# Mutating a minibinder against a DUF1579 domain-containing protein

The target was a DUF1579 domain-containing protein from Sphingomonadaceae.

Target sequence: MAASTDAHCAEQPSSPVPPSVMVLEGCWEGSGDVTGKPVALAVNAYLIVQGAMLAIEAVSSAIDDPDDQYAAHLVFGGTGKQSGPKADQIVGYWADSFGGAFAAPGRGIGSADGIEMTYQYSDNAFVNRWRISGDRLTWQIAARDRKGVEKPFASYVLHKAACGS

Starting binder sequence: MRKMTEEEKEELLSMIQEAKEKTDSEATKELLDKMEDFVDEKGKKGIGWQYYGIFLFILYMLL

Co-folded model of the target and the binder:
Amino acid sequence: MAASTDAHCAEQPSSPVPPSVMVLEGCWEGSGDVTGKPVALAVNAYLIVQGAMLAIEAVSSAIDDPDDQYAAHLVFGGTGKQSGPKADQIVGYWADSFGGAFAAPGRGIGSADGIEMTYQYSDNAFVNRWRISGDRLTWQIAARDRKGVEKPFASYVLHKAACGS
Amino acid sequence: MRKMTEEEKEELLSMIQEAKEKTDSEATKELLDKMEDFVDEKGKKGIGWQYYGIFLFILYMLL
Repeated sequence: MAASTDAHCAEQPSSPVPPSVMVLEGCWEGSGDVTGKPVALAVNAYLIVQGAMLAIEAVSSAIDDPDDQYAAHLVFGGTGKQSGPKADQIVGYWADSFGGAFAAPGRGIGSADGIEMTYQYSDNAFVNRWRISGDRLTWQIAARDRKGVEKPFASYVLHKAACGS
Repeated sequence: MRKMTEEEKEELLSMIQEAKEKTDSEATKELLDKMEDFVDEKGKKGIGWQYYGIFLFILYMLL
């Protein structure tokens, strides 16, 4: 009885992006709502820094006013563990068009169909939930207060799209 | 592009001040200072309605 399935694979980065984050890779388009305002959204998610992190470029515009635009740049990475309890832990960073003073680190956890990231702002947090089902990607953001009570902040539904123009 | 009016700017600044007076949290005061700076600086150049709505939401949560 032999364990004969050991294939030599291409060398992996020392701290590879977790599989739960990799499901977000690619280009996505759709629409959503931010604090009651309808927006169109485009997302481009791609590997950076030698495959150790995934970057997301998100750009939205208000449907009723295309010049009313918002942009975010997110990065996600793993802890470097490939097994055990920390293998699904995610670290990240949020920067957006509010400016660098509002940039914040985030922490989260992955699963087979998505990730949940928490970004601390004062004594409150924004909890981001990304979920994948086939060619559909949902991104939901809730504000969580000191007592753990969540209120909806933003919600988007996206579909796989061609990258580029 | 619809821009924040002077009345909307004054509303945000008033809510920021009220939130500063209500909170004991240094982290919250620091956030409110950043929001105040944003409103003051971007109010001179105009900001989109999307940013006004987001700040109003945050201030509503803090108050």

All structures and binding effects here were computed, and only experiments could confirm them.

## Variant 1: M1N/I54G

M1N/I54G made predicted binding much weaker than in the starting design, which remained the current lead. Binder Ile54, in helix 3, had rested against target Val34, Phe98 and Phe153, and the N-terminal Met1 against target Asp67. The variant could not be placed reliably. Glycine removes a hydrophobic side chain and destabilizes helices, so I54G was a plausible cause, although M1N may have contributed.

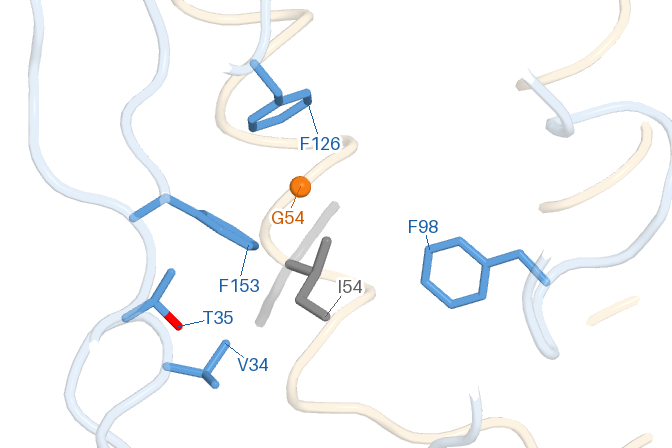
I54G near target Val34, Phe98 and Phe153, with the old side chain gray, the new residue orange and target residues blue. Here and below, any dashes link polar atoms that lie close in one sampled model; the text goes by what most predictions agree on, which may be fewer bonds.

## Variant 2: M1Y/F38Y

With M1Y/F38Y, computed binding went down sharply. Binder Phe38, in helix 2, had met target Phe98 and Phe102, while binder Met1 touched target Asp67. Both positions became bulkier, but no dependable complex emerged to show which mattered.

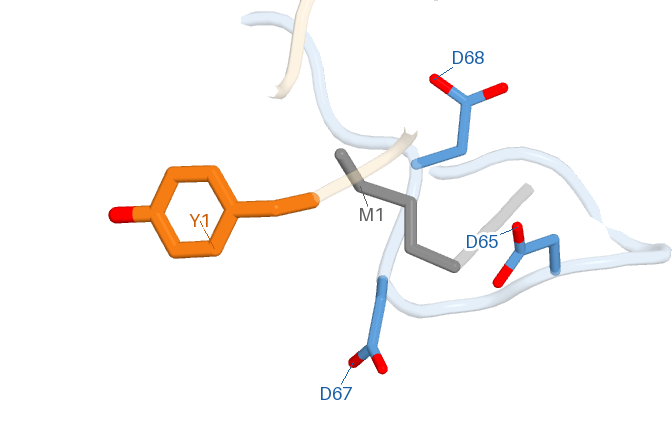
M1Y overlaid on the earlier design's pose, beside target Asp65, Asp67 and Asp68.

## Variant 3: G48S/Y51K

The predicted effect of G48S/Y51K was positive, and this variant became the current lead. In the loop before helix 3, binder Gly48 had only grazed target Asp68, whereas serine formed a hydrogen bond to it. Binder Lys51 stayed against target Ser97 and Phe98 but lost the tyrosine's hydrogen bonds and its contact with target Tyr70. A backbone hydrogen bond from binder Trp49 to target Asp68 also disappeared. A new hydroxyl and a positive charge near an acidic loop may have outweighed these losses.

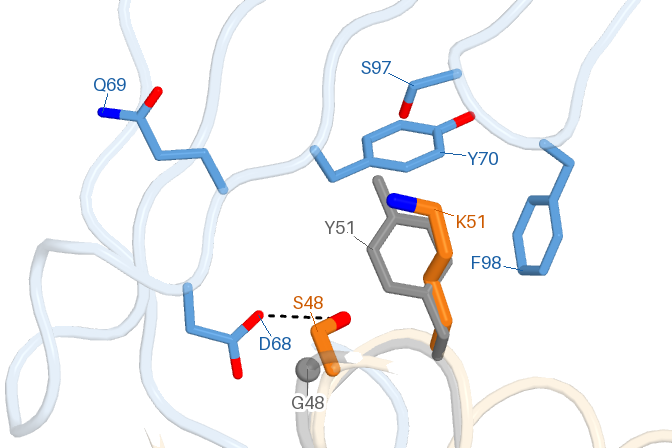
G48S/Y51K with target Asp68, Tyr70, Ser97 and Phe98.

## Variant 4: Q50Y/K51A/F55Y

Predicted binding was far weaker after Q50Y/K51A/F55Y, and the binder's placement became uncertain. Binder Gln50 had hydrogen-bonded to target Ser60 and Asp68, binder Lys51 had touched target Ser97 and Phe98, and binder Phe55 had met target Phe98 and Phe102. Altering polar and aromatic contacts together probably disturbed helix 3 too much.

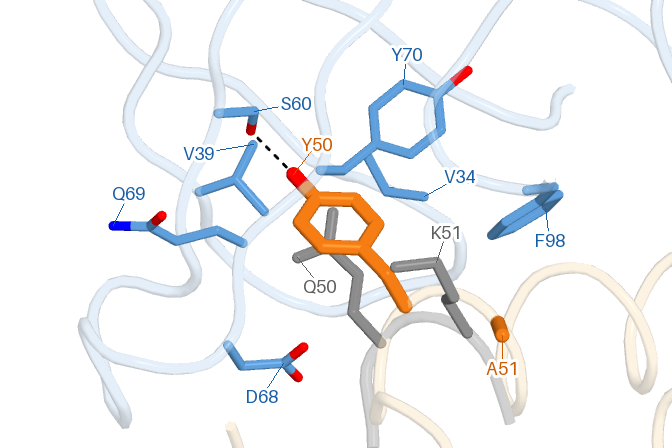
Q50Y/K51A near target Ser60, Asp68, Tyr70 and Phe98.

## Variant 5: W49I/M61E

Computed binding went up with W49I/M61E, and both helix 3 mutations were carried forward. Binder Met61 had lain against target Ala143 and Lys151, and glutamate now formed a salt bridge with that lysine. Binder Ile49 kept the tryptophan's contact with target Lys37, suggesting that a large ring was unnecessary. Elsewhere, binder Leu31 and Ile58 gained contact with target Tyr121, while binder Thr28 lost its hydrogen bond to target Asp123. Charge pairing was an attractive explanation, though it was not tested alone.

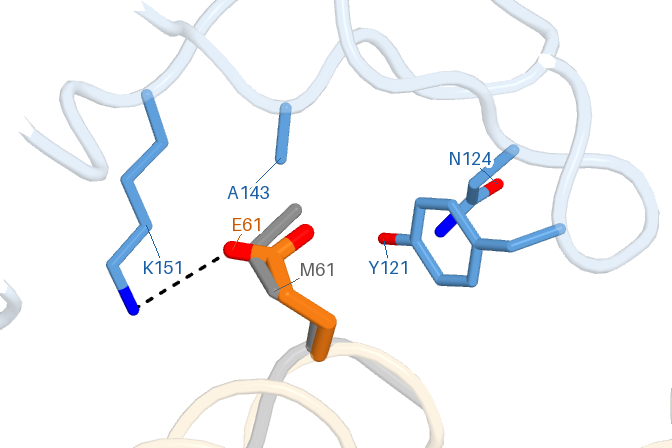
M61E with target Tyr121, Asn124, Ala143 and Lys151.

## Variant 6: A27V/F55L

A27V/F55L had a strongly negative predicted effect and gave no trustworthy complex. Binder Ala27, in helix 2, had sat against target Ser122, and binder Phe55 against target Phe98 and Phe102. Branched valine might have crowded the target loop, and leucine offered less surface to the rings, but the two effects were not separated.

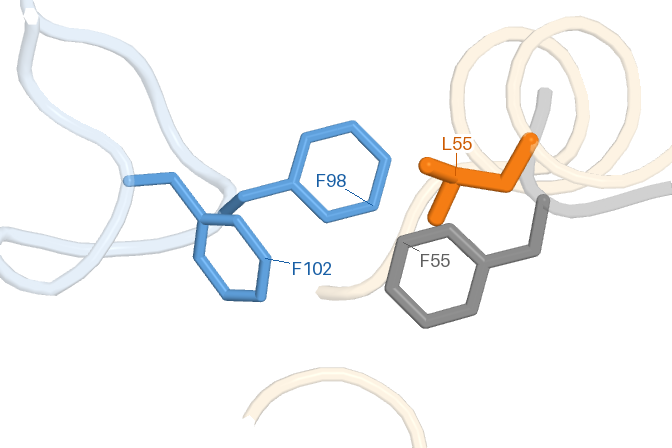
F55L superimposed on the earlier design's pose, with target Phe98 and Phe102.

## Variant 7: M1W/K34Y/F38M

M1W/K34Y/F38M sent computed binding far down, leaving the binding mode unresolved. Binder Lys34 had hydrogen-bonded to the backbone of target Ala101 and, with binder Phe38, covered target Phe102. Replacing both may have loosened helix 2, while tryptophan added bulk where binder Met1 had met target Asp67 and Asp68.

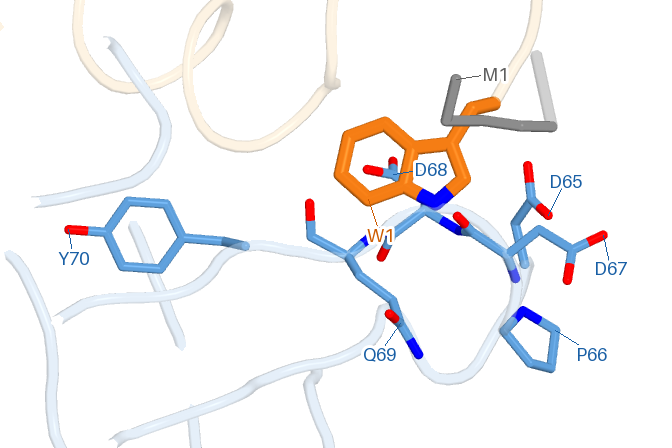
M1W laid onto the earlier design's pose, beside target Asp65 through Tyr70.

## Variant 8: Q50E/E61K

Q50E/E61K gave much weaker predicted binding. Binder Gln50 had hydrogen-bonded to target Ser60 and Asp68, and binder Glu61 had paired with target Lys151. The mutations would put an acid beside that aspartate and a base beside that lysine. Repulsion was therefore likely, although there was no reliable structure to inspect.

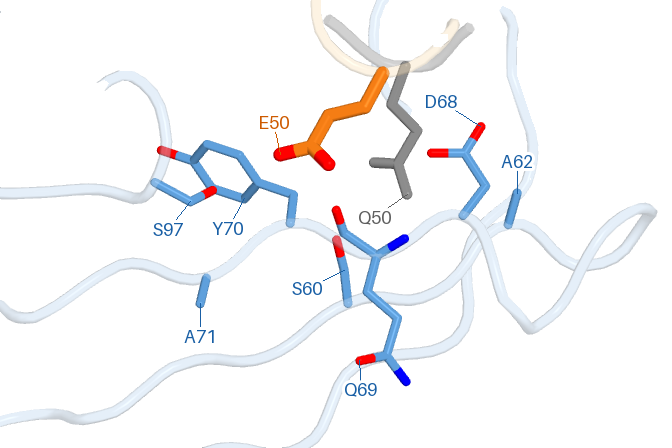
Q50E overlaid on the earlier design's pose, near target Ser60, Ala62 and Asp68.

## Variant 9: E8Q/F38Y/G53L

Predicted binding was stronger with E8Q/F38Y/G53L, which became the current lead. In helix 3, binder Gly53 had scarcely reached target Thr35, whereas leucine leaned on target Lys37. Binder Tyr38 kept the contacts with target Phe98 and Phe102, and binder Lys51 gained a hydrogen bond to the backbone of target Ser97. Binder position 8, in helix 1, made no lasting contact before or after.

Leucine may have added both packing and helix stability, though no mutation was isolated. The result also showed that F38Y could be tolerated, despite variant 2.

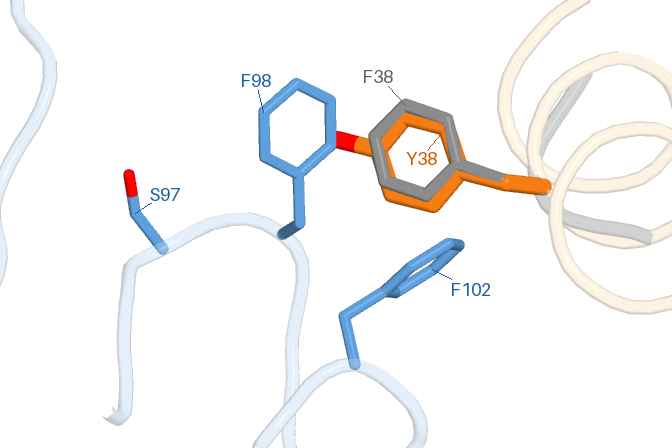
F38Y with target Ser97, Phe98 and Phe102.

## Variant 10: M1Y/E61H

For M1Y/E61H, the predicted effect was negative. Binder Tyr1 touched target Asp67 and Asp68, as methionine had. Binder His61 still reached target Lys151, but this mostly neutral side chain made no salt bridge, and binder Leu31 and Ile58 lost contact with target Tyr121. This supported a role for the charge pair without clearing M1Y.

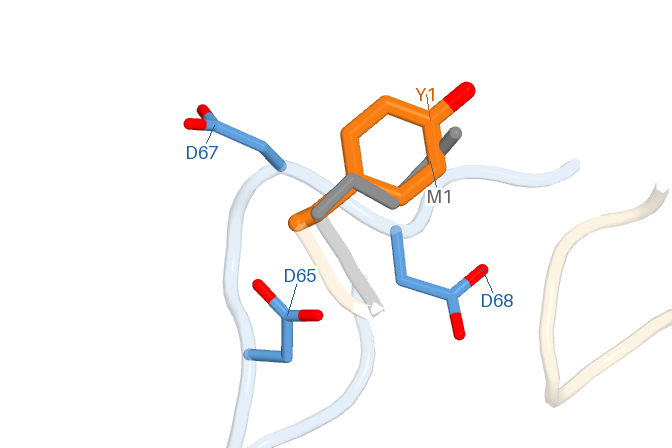
M1Y beside target Asp65, Asp67 and Asp68.

## Variant 11: R2K/A27S

R2K/A27S left computed binding about the same and was not kept. Binder position 2 hydrogen-bonded to target Asp65 through its backbone, which lysine preserved. Binder Ser27 retained alanine's contact with target Ser122 and added hydrogen bonds to target Asp123. These brought no evident gain, perhaps because they merely replaced bonds to water.

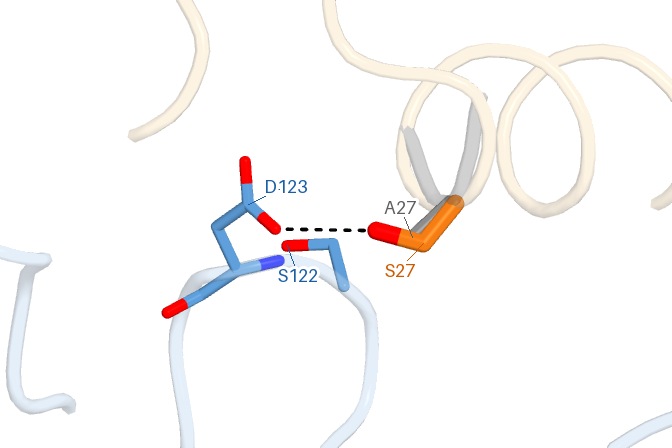
A27S with target Ser122 and Asp123.

## Variant 12: F55Y/F57V/L62F

Computed binding went down steeply with F55Y/F57V/L62F, and no convincing complex remained. In helix 3, binder Phe57 had spanned target Thr35, Ala143, Pro152 and Phe153, a surface that valine was probably too small to cover. F55Y also brought a hydroxyl toward target Phe98 and Phe102, and L62F enlarged a residue that had only brushed target Ser122 and Asn124. Their separate costs were unknown.

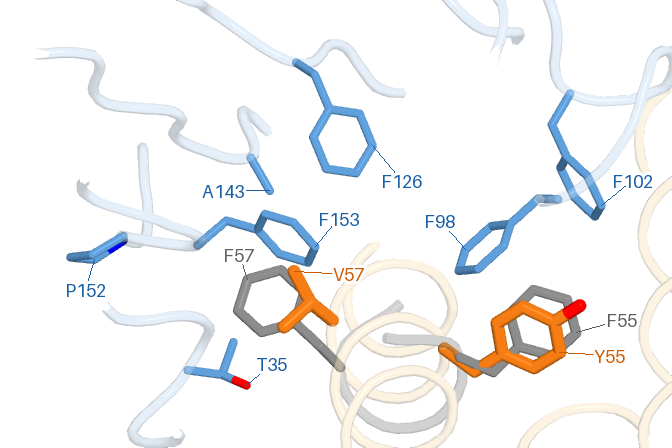
F55Y/F57V among target Thr35, Phe98, Phe102, Pro152 and Phe153.

## Variant 13: S25E/K51R

The predicted effect of S25E/K51R was strongly negative. Binder Ser25, in the loop before helix 2, had hydrogen-bonded to target Asp123, whereas glutamate placed a like charge beside it. Nearby, binder Ala27 lost contact with target Ser122. Binder Arg51 kept lysine's contacts and added a hydrogen bond to target Ser97, so repulsion from S25E seemed the likelier cause.

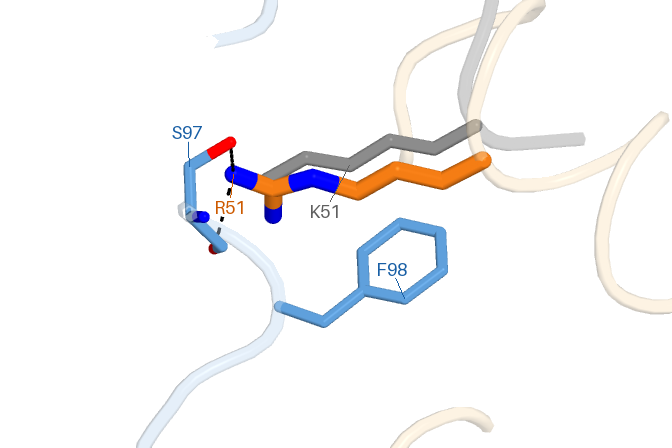
K51R with target Ser97 and Phe98.

## Variant 14: R2K/Q50I/L62F

Predicted binding hardly changed with R2K/Q50I/L62F, so the current lead stood. Binder Lys2 kept the backbone bond to target Asp65. Binder Ile50 gave up glutamine's side-chain hydrogen bonds but reached target Ala62. Binder Phe62 spread much further than leucine had, touching target Tyr121 and Phe126 among others, while binder Ile58 lost both rings. Gains and losses may have cancelled.

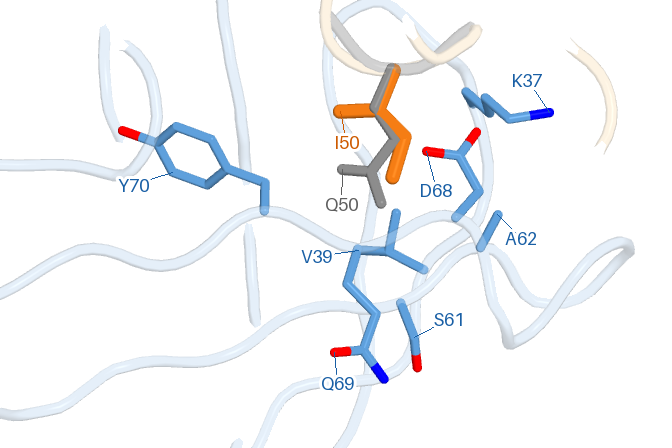
Q50I near target Lys37, Ala62 and Asp68.

## Variant 15: A27S/K44E/Q50I

A27S/K44E/Q50I had a roughly neutral predicted effect and was not carried forward. Binder Ser27 touched target Ser122, this time without added hydrogen bonds, and binder position 44, in helix 2, had no steady partner with either charge. Binder Ile50 again traded polar contacts for packing while keeping its backbone bond to target Asp68, suggesting that glutamine was replaceable.

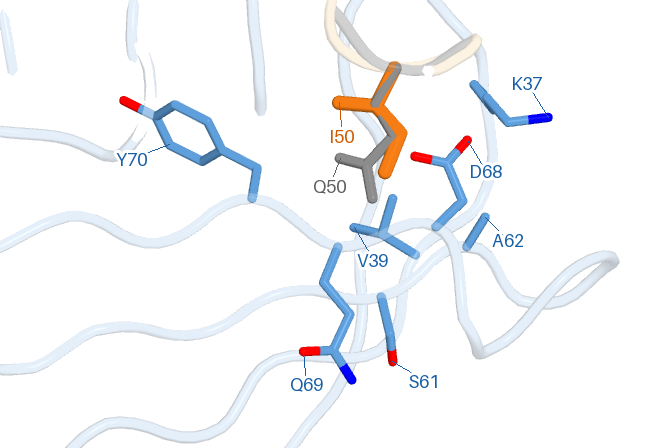
Q50I with target Lys37, Val39, Ala62 and Asp68.

## Variant 16: R2Q/Y38W/F55A

After R2Q/Y38W/F55A, predicted binding was far weaker, with no credible placement. Binder Tyr38 and Phe55 had shared target Phe98 and Phe102, so enlarging one and truncating the other probably spoiled that aromatic cluster. R2Q also removed a positive charge from the residue whose backbone had bonded to target Asp65.

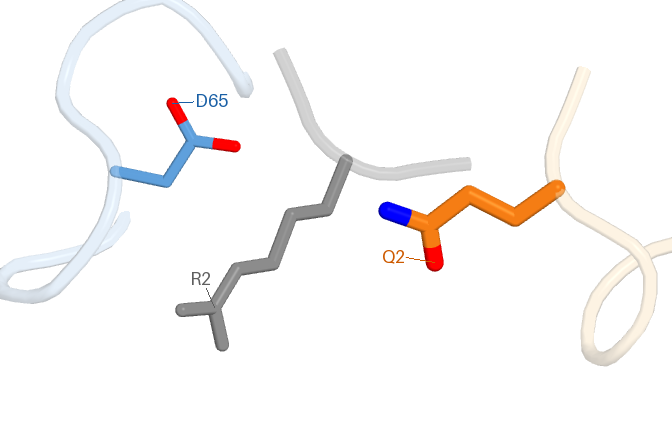
R2Q superimposed on the earlier design's pose, beside target Asp65.

## Variant 17: Q50I/F55L

Computed binding held about level with Q50I/F55L, and the current lead was retained. Binder Ile50 exchanged side-chain hydrogen bonds for contact with target Ser61, Ala62 and Gln69. Binder Leu55 kept target Phe98 but lost target Phe102. Leucine was thus acceptable here, which cast suspicion on A27V in variant 6, although the surrounding sequence differed.

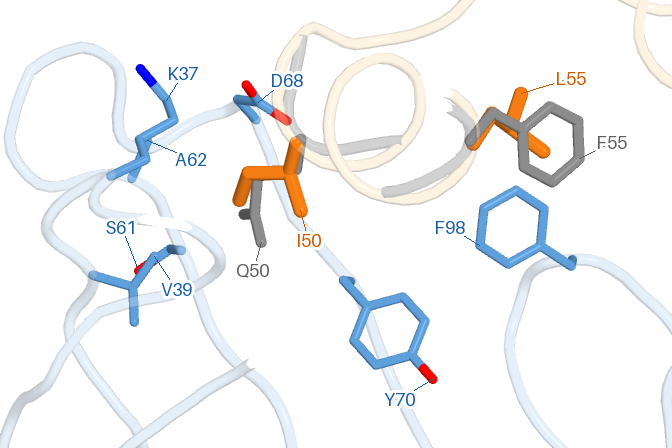
Q50I/F55L near target Lys37, Ser61, Ala62, Asp68 and Phe98.

## Variant 18: M1Y/Y38W

M1Y/Y38W drove computed binding far down, and the complex could not be modelled with confidence. Binder Met1 had touched target Asp67 and Asp68, and binder Tyr38 had met target Phe98 and Phe102. Tryptophan may have been too large for the aromatic cluster, consistent with variant 16, but M1Y had also appeared only in variants with weaker predicted binding.

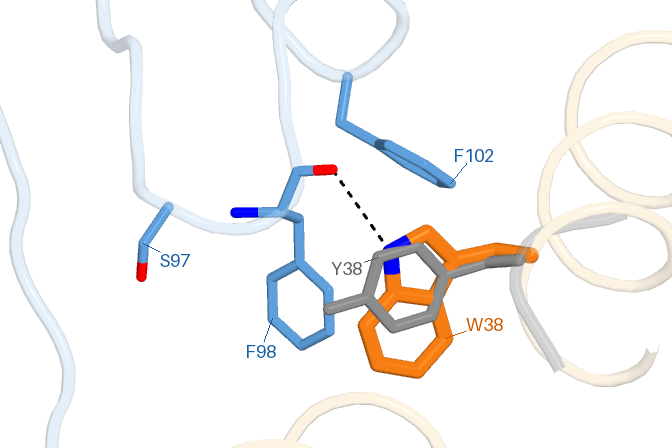
Y38W with target Ser97, Phe98 and Phe102.

## The resulting design

Variant 9 was the best overall. It carried E8Q/F38Y/G48S/W49I/Y51K/G53L/M61E, and its predicted binding was much stronger than that of the starting design.

Final sequence: MRKMTEEQKEELLSMIQEAKEKTDSEATKELLDKMEDYVDEKGKKGISIQKYLIFLFILYELL

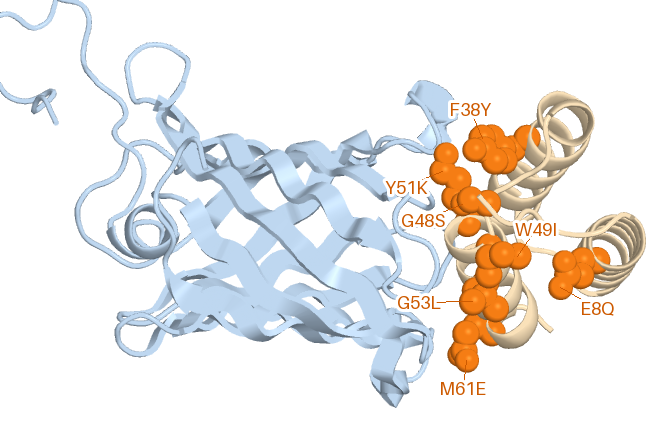
The whole final complex, with the target pale blue, the binder pale orange and side chains that differ from the start as orange spheres.

## What the predictions favored

The predictions favored a hydrophobic center on helix 3, with binder Ile54, Phe57 and Ile58 covering target Val34, Phe98, Tyr121, Phe126 and Phe153. Target Phe98 and Phe102 were suited by phenylalanine or tyrosine at binder position 38 and phenylalanine at 55, where leucine was tolerated once.

Around this center, the favored binder had Glu61 paired with target Lys151, Ser48 bonded to target Asp68, Ser25 bonded to target Asp123, and lysines at 34 and 51 reaching the target backbone. Aliphatic side chains at binder positions 49 and 53 met target Lys37, and binder position 50 accepted glutamine or isoleucine.

The predictions argued against acids at binder positions 25 and 50, lysine at 61, small residues at 54, 55 and 57, tryptophan at 38 and possibly replacing Met1. Because every variant combined mutations, each of these preferences remained an inference.